The target is an AlpA family transcriptional regulator from Sphaerotilaceae.

Target sequence: MSAVNPSASGPEAKPRKTTAQPLHAAQIQDALLKLQTVSALTGLGKTSIYERIKTGEFKPVRLGTRCTRFRASDVNAWLQAQGK

Starting antibody Fv, with heavy (HC) and light (LC) chains each numbered sequentially: VH: QVQLLESGGKLVKPGGSLRLSCAASGFTFDIYPMIWIRQAPGKGLEWISYISAISDNIIYADSLMGRFTISRDNAKNSLYLQMNSLRTEDTAVYYCARQEPPDDNETSDYLGLKHWGQGTLVTVSS VL: DIVMTQSPLSLPVTPGEPASISCRSSQSLLDSDGNTQLEWYLQKPGQSPQLLIYLVSNRASGVPDRFSGSGSGTDFTLKISRVEAEDAGVYYCMQGRKDPHTFGGGTKVEIK

Predicted structure:
Amino acid sequence: MSAVNPSASGPEAKPRKTTAQPLHAAQIQDALLKLQTVSALTGLGKTSIYERIKTGEFKPVRLGTRCTRFRASDVNAWLQAQGK
Amino acid sequence: QVQLLESGGKLVKPGGSLRLSCAASGFTFDIYPMIWIRQAPGKGLEWISYISAISDNIIYADSLMGRFTISRDNAKNSLYLQMNSLRTEDTAVYYCARQEPPDDNETSDYLGLKHWGQGTLVTVSS
Amino acid sequence: DIVMTQSPLSLPVTPGEPASISCRSSQSLLDSDGNTQLEWYLQKPGQSPQLLIYLVSNRASGVPDRFSGSGSGTDFTLKISRVEAEDAGVYYCMQGRKDPHTFGGGTKVEIK
């Protein structure tokens, strides 16, 4: 693969945005939250969330190899624990 | 920077067993799902197995008929494929690949398979 | 399993001319997040596959803008606006919508 051609292009951006889940979904106890929503609610980046999956602190819901969700009740319980 | 290196491919007889390894470096291995993909000589690509970062989700292609087992050792940054009851149809180059995590800019949860190893050849022949 | 059907199987191309490769899936590749889980890979002779396009139309880092992807639902197309010699190899579509993931049979692009 050749080096970036400085005369031909601007920065290589991530061009596609996923559909954002409304933040009020976190108020529904049975809601399954996307990683993006969990990040917005907790202030954690994706790597920090993955580390918490590793430790068992966040429990993923695996709906497929490319579809991981989090229960709103679990995320809210985690948030409550941080406020103590 | 990201490097994946498969090893263990060799000539085995039908009915035999073989364990492949994939050594990972240059990234935090234990938060990434991993995939095995194979390619028979002169043929196309076949996705054959997936394992999540914490091994709580494991998927196999139906073509394997339960003969292969994927595993990982996160302490050793290593991915494995145990192949049992090998058949001549299992002759292939075996690649490991890293599944990309979602990025922080909200564009996608998954960005395809950017990082592949060089492959290791398994030949099953009498 | 979702079956991925590519056409043509072989595509001889004169350098500088356009090329078009078709991929059809047996089921919709649209997921519940609104993402269509279709990727394109190129395997150059003697090399591991490399990602070209993800989510139907997004070029992977370092992929020249002469490559473009399009389509929706079950019908997808990879276009190369002006084929270069380095584009020779086998092109595969792949679906990530359902497990197990599946590849198309491949399209061999040859430079005439």

All structures and changes in binding here are predictions, not measurements.

## Mutant 1: HC D56W and HC Y110D

Introducing HC D56W and HC Y110D is predicted to lower binding sharply. In the starting design, HC Asp56 in CDR-H2 forms a salt bridge with target Arg62, while HC Tyr110 in CDR-H3 rests against target Arg66. The mutant cannot be placed reliably on the target, and this pair alone doesn't tell us which substitution is responsible.

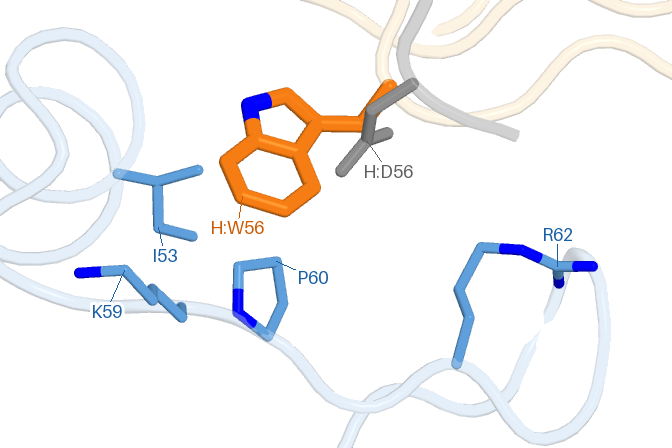
HC D56W near target Ile53, Pro60 and Arg62, with the old side chain gray, the new one orange and target residues blue. Throughout, dashed lines are the polar contacts of just the one model drawn; some don't hold up in repeat predictions, and the text doesn't count them.

## Mutant 2: LC D99Y

Adding LC D99Y should make binding much weaker. LC Asp99, in CDR-L3, hydrogen-bonds to both the backbone and side chain of Thr65 in a target loop. The mutant's placement is uncertain, but a bulky tyrosine probably cannot reproduce that compact polar fit.

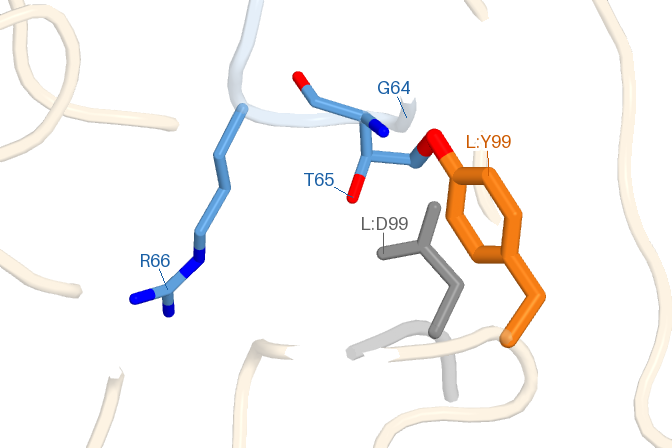
LC D99Y beside target Gly64, Thr65 and Arg66.

## Mutant 3: HC E106D

With HC E106D, predicted binding is on par with the best design so far, still the starting one. HC Glu106 in CDR-H3 lies against target Gln36, which the shorter aspartate only grazes as the binder shifts. That contact seems to contribute little, and the substitution is not kept.

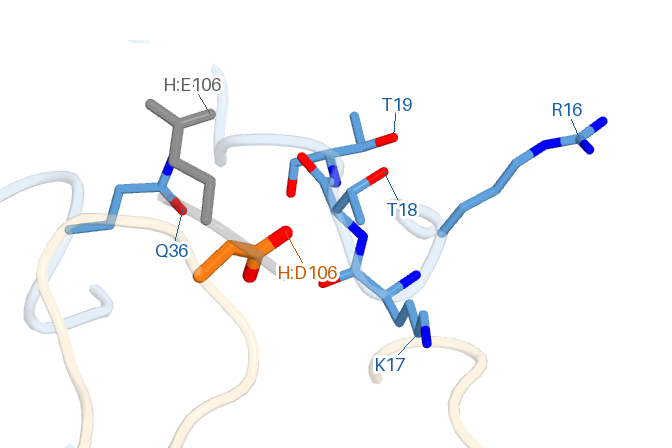
HC E106D near target Lys17, Thr19 and Gln36, with the old binder overlaid on the new pose.

## Mutant 4: HC Q99D and HC E106Y

The mutant carrying HC Q99D and HC E106Y probably binds about as strongly. In a shifted pose, HC Asp99 in CDR-H3 loses the glutamine's hydrogen bond to the target's Thr65 backbone. HC Tyr106 leaves target Gln36 and brushes Met1, Pro15, Arg16 and Lys17. Neither original contact looks essential, though opposing effects could cancel. Neither substitution is kept.

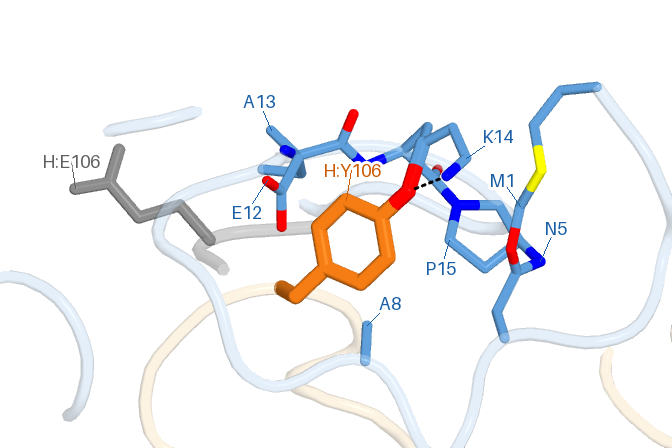
HC E106Y near target Met1, Lys14 and Pro15.

## Mutant 5: HC D56W

HC D56W on its own greatly weakens predicted binding, and again no reliable pose emerges. Tryptophan cannot replace the aspartate's salt bridge to target Arg62, and its bulk may also interfere. This substitution is enough to account for mutant 1, leaving the effect of HC Y110D unknown.

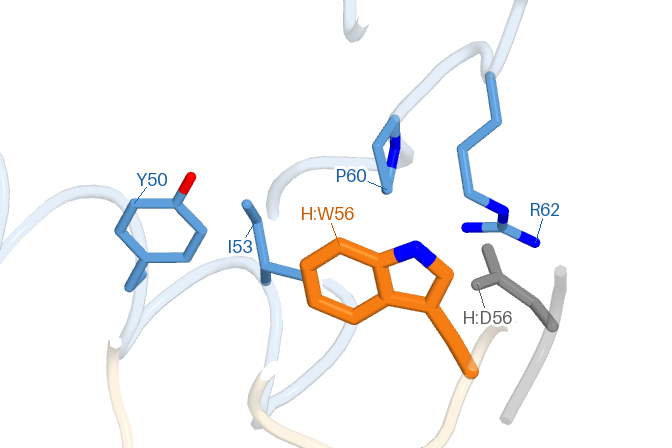
HC D56W near target Tyr50, Ile53, Pro60 and Arg62.

## Mutant 6: LC M94E

Set against the best design so far, LC M94E comes out inferior in predicted binding. LC Met94 in CDR-L3 makes only glancing contact with target Arg66. An acid near an arginine sounds attractive, but the mutant has no dependable pose. One possibility is that a charge fits poorly at the base of this binder loop.

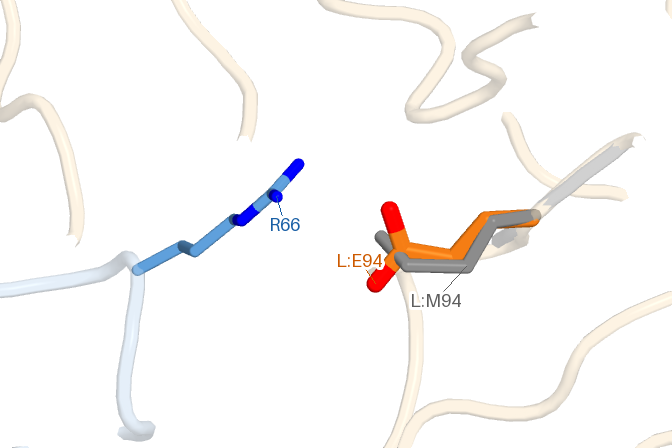
LC M94E near target Arg66, with the mutant overlaid on the earlier design's pose.

## Mutant 7: HC N105S and HC K114N

Introducing HC N105S and HC K114N is expected to leave binding essentially intact. Neither CDR-H3 position holds a steady contact with the target before or after, which fits the result. The binder shifts and HC Pro102 leaves target Tyr50, at no evident cost. The starting design stays.

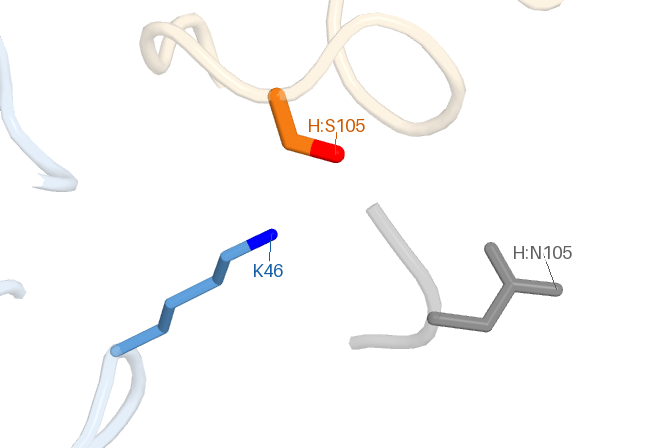
HC N105S near target Lys46, with the old binder overlaid on the new pose.

## Mutant 8: HC D30N and HC Y110P

Adding HC D30N and HC Y110P should make binding weaker. HC Asp30 in CDR-H1 forms a salt bridge with Lys54 on a target helix, which neutral asparagine cannot do. Proline removes the HC Tyr110 ring from target Arg66 and constrains the CDR-H3 backbone. Either could hurt, and the mutant's pose is too uncertain to say more.

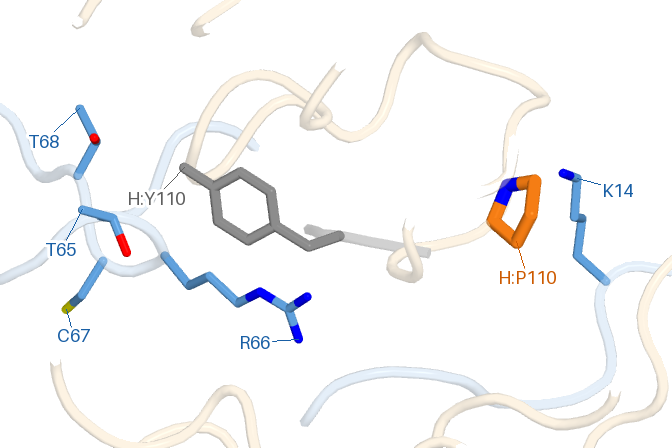
HC Y110P near target Thr65, Arg66 and Cys67, with the mutant overlaid on the earlier design's pose.

## Mutant 9: HC L111Y

For HC L111Y, the prediction is tighter binding. HC Leu111 in CDR-H3 has no lasting target contact. In a shifted pose, tyrosine lies against target Arg66 and hydrogen-bonds with it, involving the backbone of each residue. An aromatic ring with a polar tip suits arginine, and this gain apparently outweighs HC Pro102 leaving target Tyr50. This becomes the best design so far.

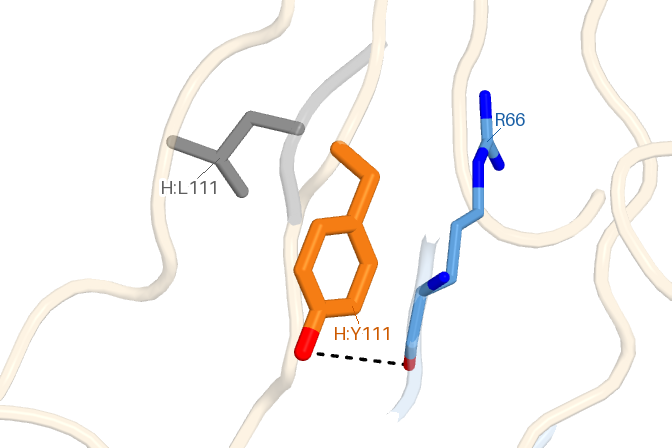
HC L111Y beside target Arg66, with the old binder overlaid on the new pose.

## Mutant 10: HC D103S and LC S57K

The HC D103S and LC S57K mutant probably binds as strongly as the best design so far. HC position 103 only skims target Lys46 with either side chain, and LC position 57 in CDR-L2 makes no steady contact. As the pose shifts, HC Ile31 gains contact with target Glu51, while HC Tyr111 loses its hydrogen bond to the Arg66 backbone. These changes may offset each other, and the pair is dropped.

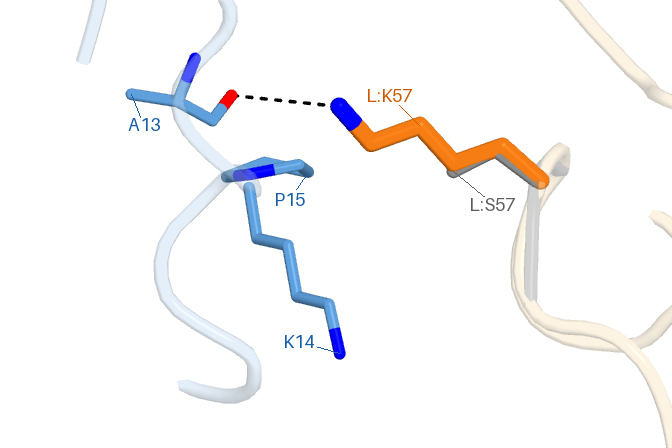
LC S57K near target Ala13, Lys14 and Pro15, with the old binder overlaid on the new pose.

## Mutant 11: LC G96K

LC G96K weakens binding in the model. LC Gly96 in CDR-L3 sits at the edge of target Arg66, whereas lysine presses against it and bonds to it through its own backbone. The binder shifts and gains contacts, including a salt bridge from LC Asp31 to Arg66. However, HC Tyr111 loses its hydrogen bonds to Arg66, and LC Asp33 loses its salt bridge to target Arg69. A long, positive side chain probably disturbs the fit around the arginine, so it is not kept.

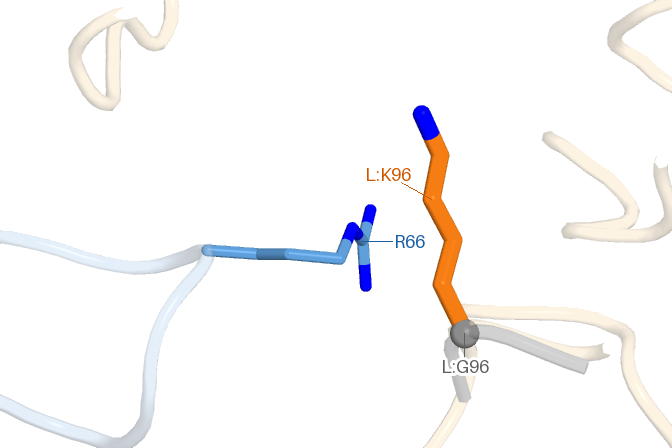
LC G96K beside target Arg66, with the old binder overlaid on the new pose.

## Mutant 12: HC N57F

Compared with the best design so far, HC N57F is predicted to be the stronger binder. HC Asn57 in CDR-H2 touches only target Arg62, while phenylalanine also covers Gly64 and Thr65. A flat ring plausibly suits this strand and the start of the following loop, because glycine leaves the backbone accessible. The substitution is carried forward with HC L111Y.

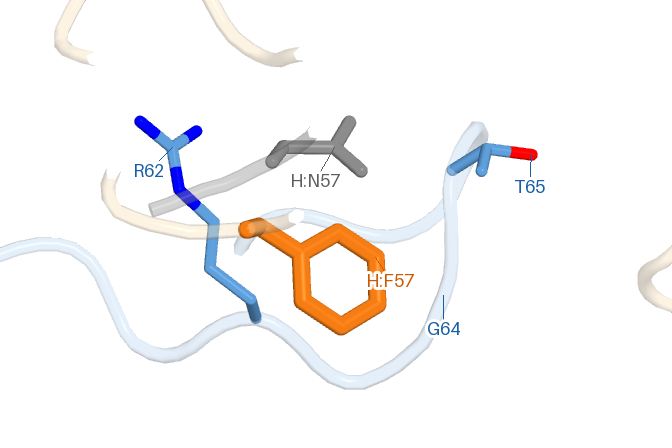
HC N57F beside target Arg62, Gly64 and Thr65.

## Mutant 13: HC I31G and HC P101N

Introducing HC I31G and HC P101N is predicted to raise binding. HC Ile31 in CDR-H1 and HC Pro101 in CDR-H3 both lean on target Tyr50. Afterwards, HC Gly31 hydrogen-bonds to that tyrosine through its backbone, and HC Asn101 bonds to the target's Thr65 backbone, a role HC Gln99 gives up.

The pose shifts, adding a salt bridge from HC Asp104 to target Arg62 and contacts with target Arg16 and Thr19. HC Ile59 leaves Thr65, and HC Tyr111 loses its own backbone's bond to Arg66. Less bulk and more flexibility may let the loops settle better, but neither substitution can take the credit alone. Both are kept.

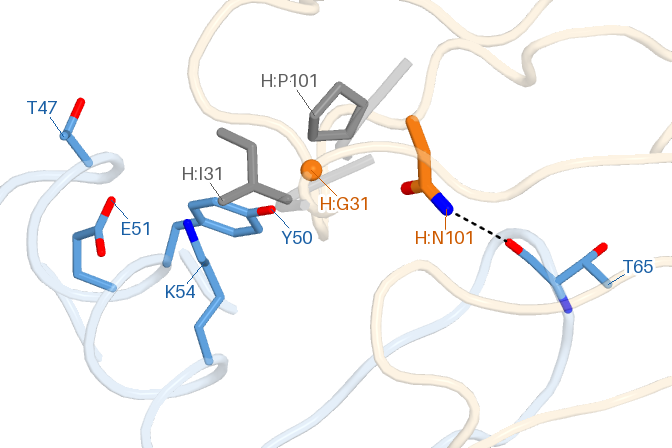
HC I31G and HC P101N near target Tyr50, Lys54 and Thr65.

## Mutant 14: HC F57W and LC N58Y

Adding HC F57W and LC N58Y should make binding far weaker. Tryptophan covers the same target residues as phenylalanine. In CDR-L2, LC Asn58 touches target Ala13 and Lys14 and hydrogen-bonds to the Lys14 backbone, whereas tyrosine contacts Pro15 instead. The binder shifts, regaining some earlier bonds but losing the HC Asp104 salt bridge to Arg62. Either larger ring could be the cause, and both are dropped.

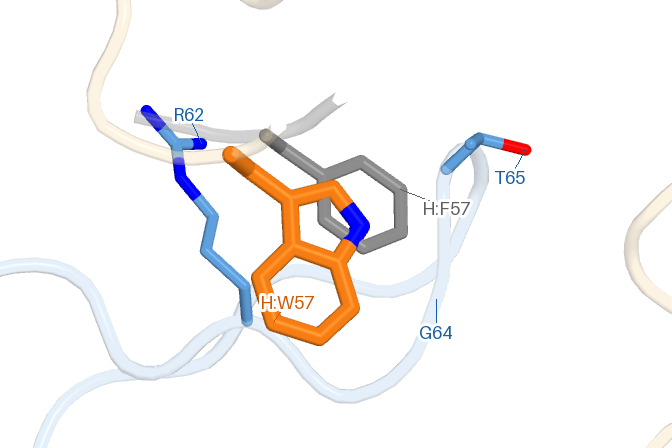
HC F57W beside target Arg62, Gly64 and Thr65.

## Mutant 15: HC D30Q and LC N58D

With HC D30Q and LC N58D, binding is likely looser than in the best design so far. HC Gln30 still touches target Lys54, but loses the salt bridge and a backbone hydrogen bond to target Tyr50. In the shifted pose, LC Asp58 trades the asparagine's contacts for a salt bridge to target Lys14. That new charge pair apparently doesn't repay the combined losses, so the pair is dropped.

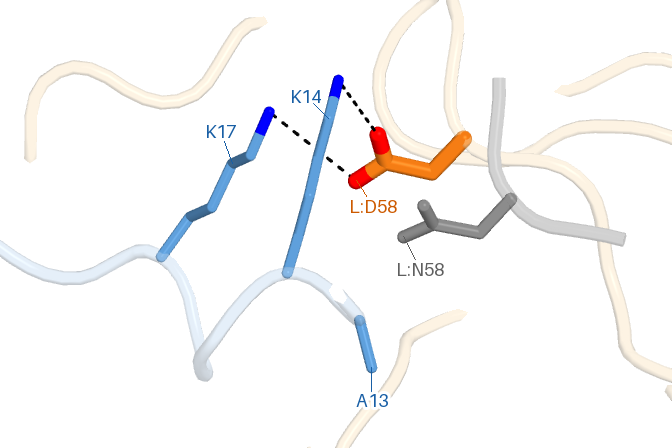
LC N58D near target Ala13, Lys14 and Lys17.

## Mutant 16: LC D99S

The LC D99S mutant probably binds much less strongly. Serine scarcely reaches target Thr65 and makes none of the aspartate's hydrogen bonds. The binder shifts, and despite some new contacts, HC Asp104 loses its salt bridge to Arg62 and HC Tyr111 its bond to the Arg66 backbone. Together with mutant 2, this suggests the site needs aspartate's particular reach and carboxylate, so it stays.

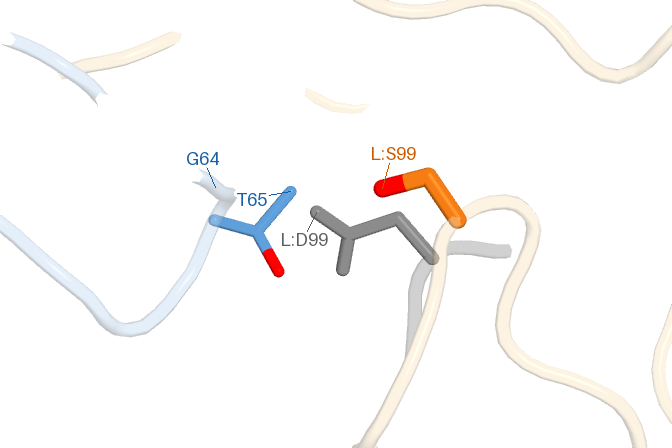
LC D99S beside target Gly64 and Thr65.

## Mutant 17: HC Y50F and HC F57D

HC Y50F with HC F57D weakens predicted binding. HC position 50 in CDR-H2 keeps its contact with target Thr65. HC Asp57 touches only Arg62, without a salt bridge, and gives up Gly64 and Thr65. HC Ile59 and HC Gln99 return to Thr65 as the pose shifts. Losing the ring at position 57 is the likelier cause given mutant 12, though the missing hydroxyl at HC position 50 may contribute. Neither is kept.

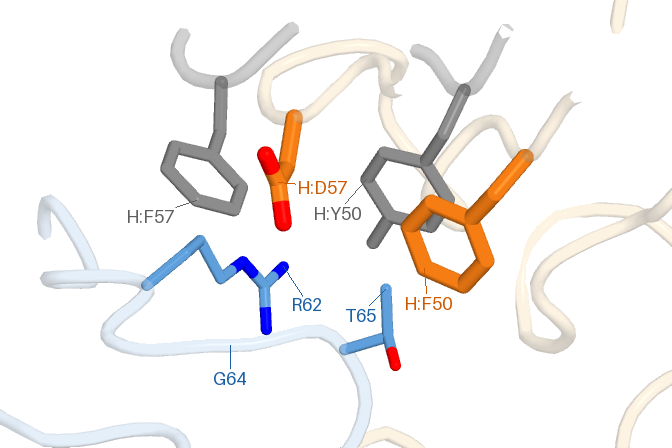
HC F57D and HC Y50F near target Arg62, Gly64 and Thr65.

## The final design

The best design overall is mutant 13, carrying HC I31G, N57F, P101N and L111Y with an unchanged LC. It is predicted to bind far better than the start, with a confidently modelled interface.

Final sequence: VH: QVQLLESGGKLVKPGGSLRLSCAASGFTFDGYPMIWIRQAPGKGLEWISYISAISDFIIYADSLMGRFTISRDNAKNSLYLQMNSLRTEDTAVYYCARQENPDDNETSDYYGLKHWGQGTLVTVSS VL: DIVMTQSPLSLPVTPGEPASISCRSSQSLLDSDGNTQLEWYLQKPGQSPQLLIYLVSNRASGVPDRFSGSGSGTDFTLKISRVEAEDAGVYYCMQGRKDPHTFGGGTKVEIK

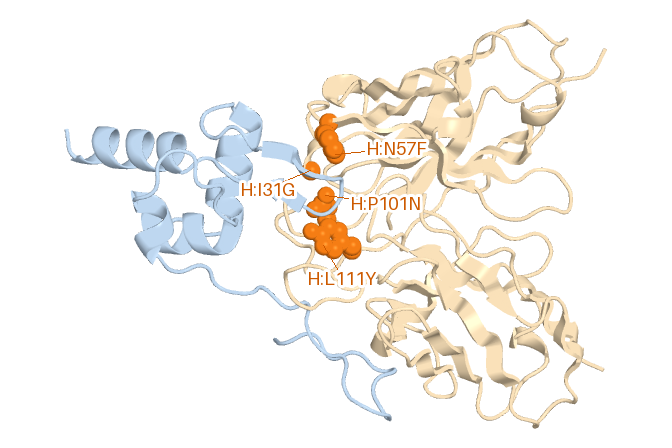
The final complex, with the target pale blue, the binder pale orange and side chains that differ from the start shown as orange spheres.

The predictions favor a binder built around the target's Arg62 to Arg66 stretch. Arg62 takes acidic partners at HC 56 and 104, with phenylalanine at HC 57 extending across Gly64 and Thr65. Thr65 takes hydrogen bonds from LC Asp99, LC His101 and HC Asn101. Arg66 takes tyrosine at HC 111, alongside LC Gln37 and LC Glu39.

Around that core, the modelled interface pairs HC Asp30 with target Lys54 and LC Asp33 with target Lys34. It places HC Gly31 by target Tyr50 and LC Asn58 by the target's Lys14 backbone, although support for the choices at HC 30, 31 and 101 and LC 58 comes only from paired substitutions. HC 103, 105, 106 and 114 and LC 57 looked tolerant in the backgrounds tried.

The predictions argue against replacing LC Asp99, putting tryptophan at HC 56, or adding charge at LC 94 or 96. Although the target surface is rich in arginine and lysine, no mutant that adds an acid improves predicted binding. They favor keeping the existing salt bridges and adding well-fitted aromatic rings and backbone hydrogen bonds around them.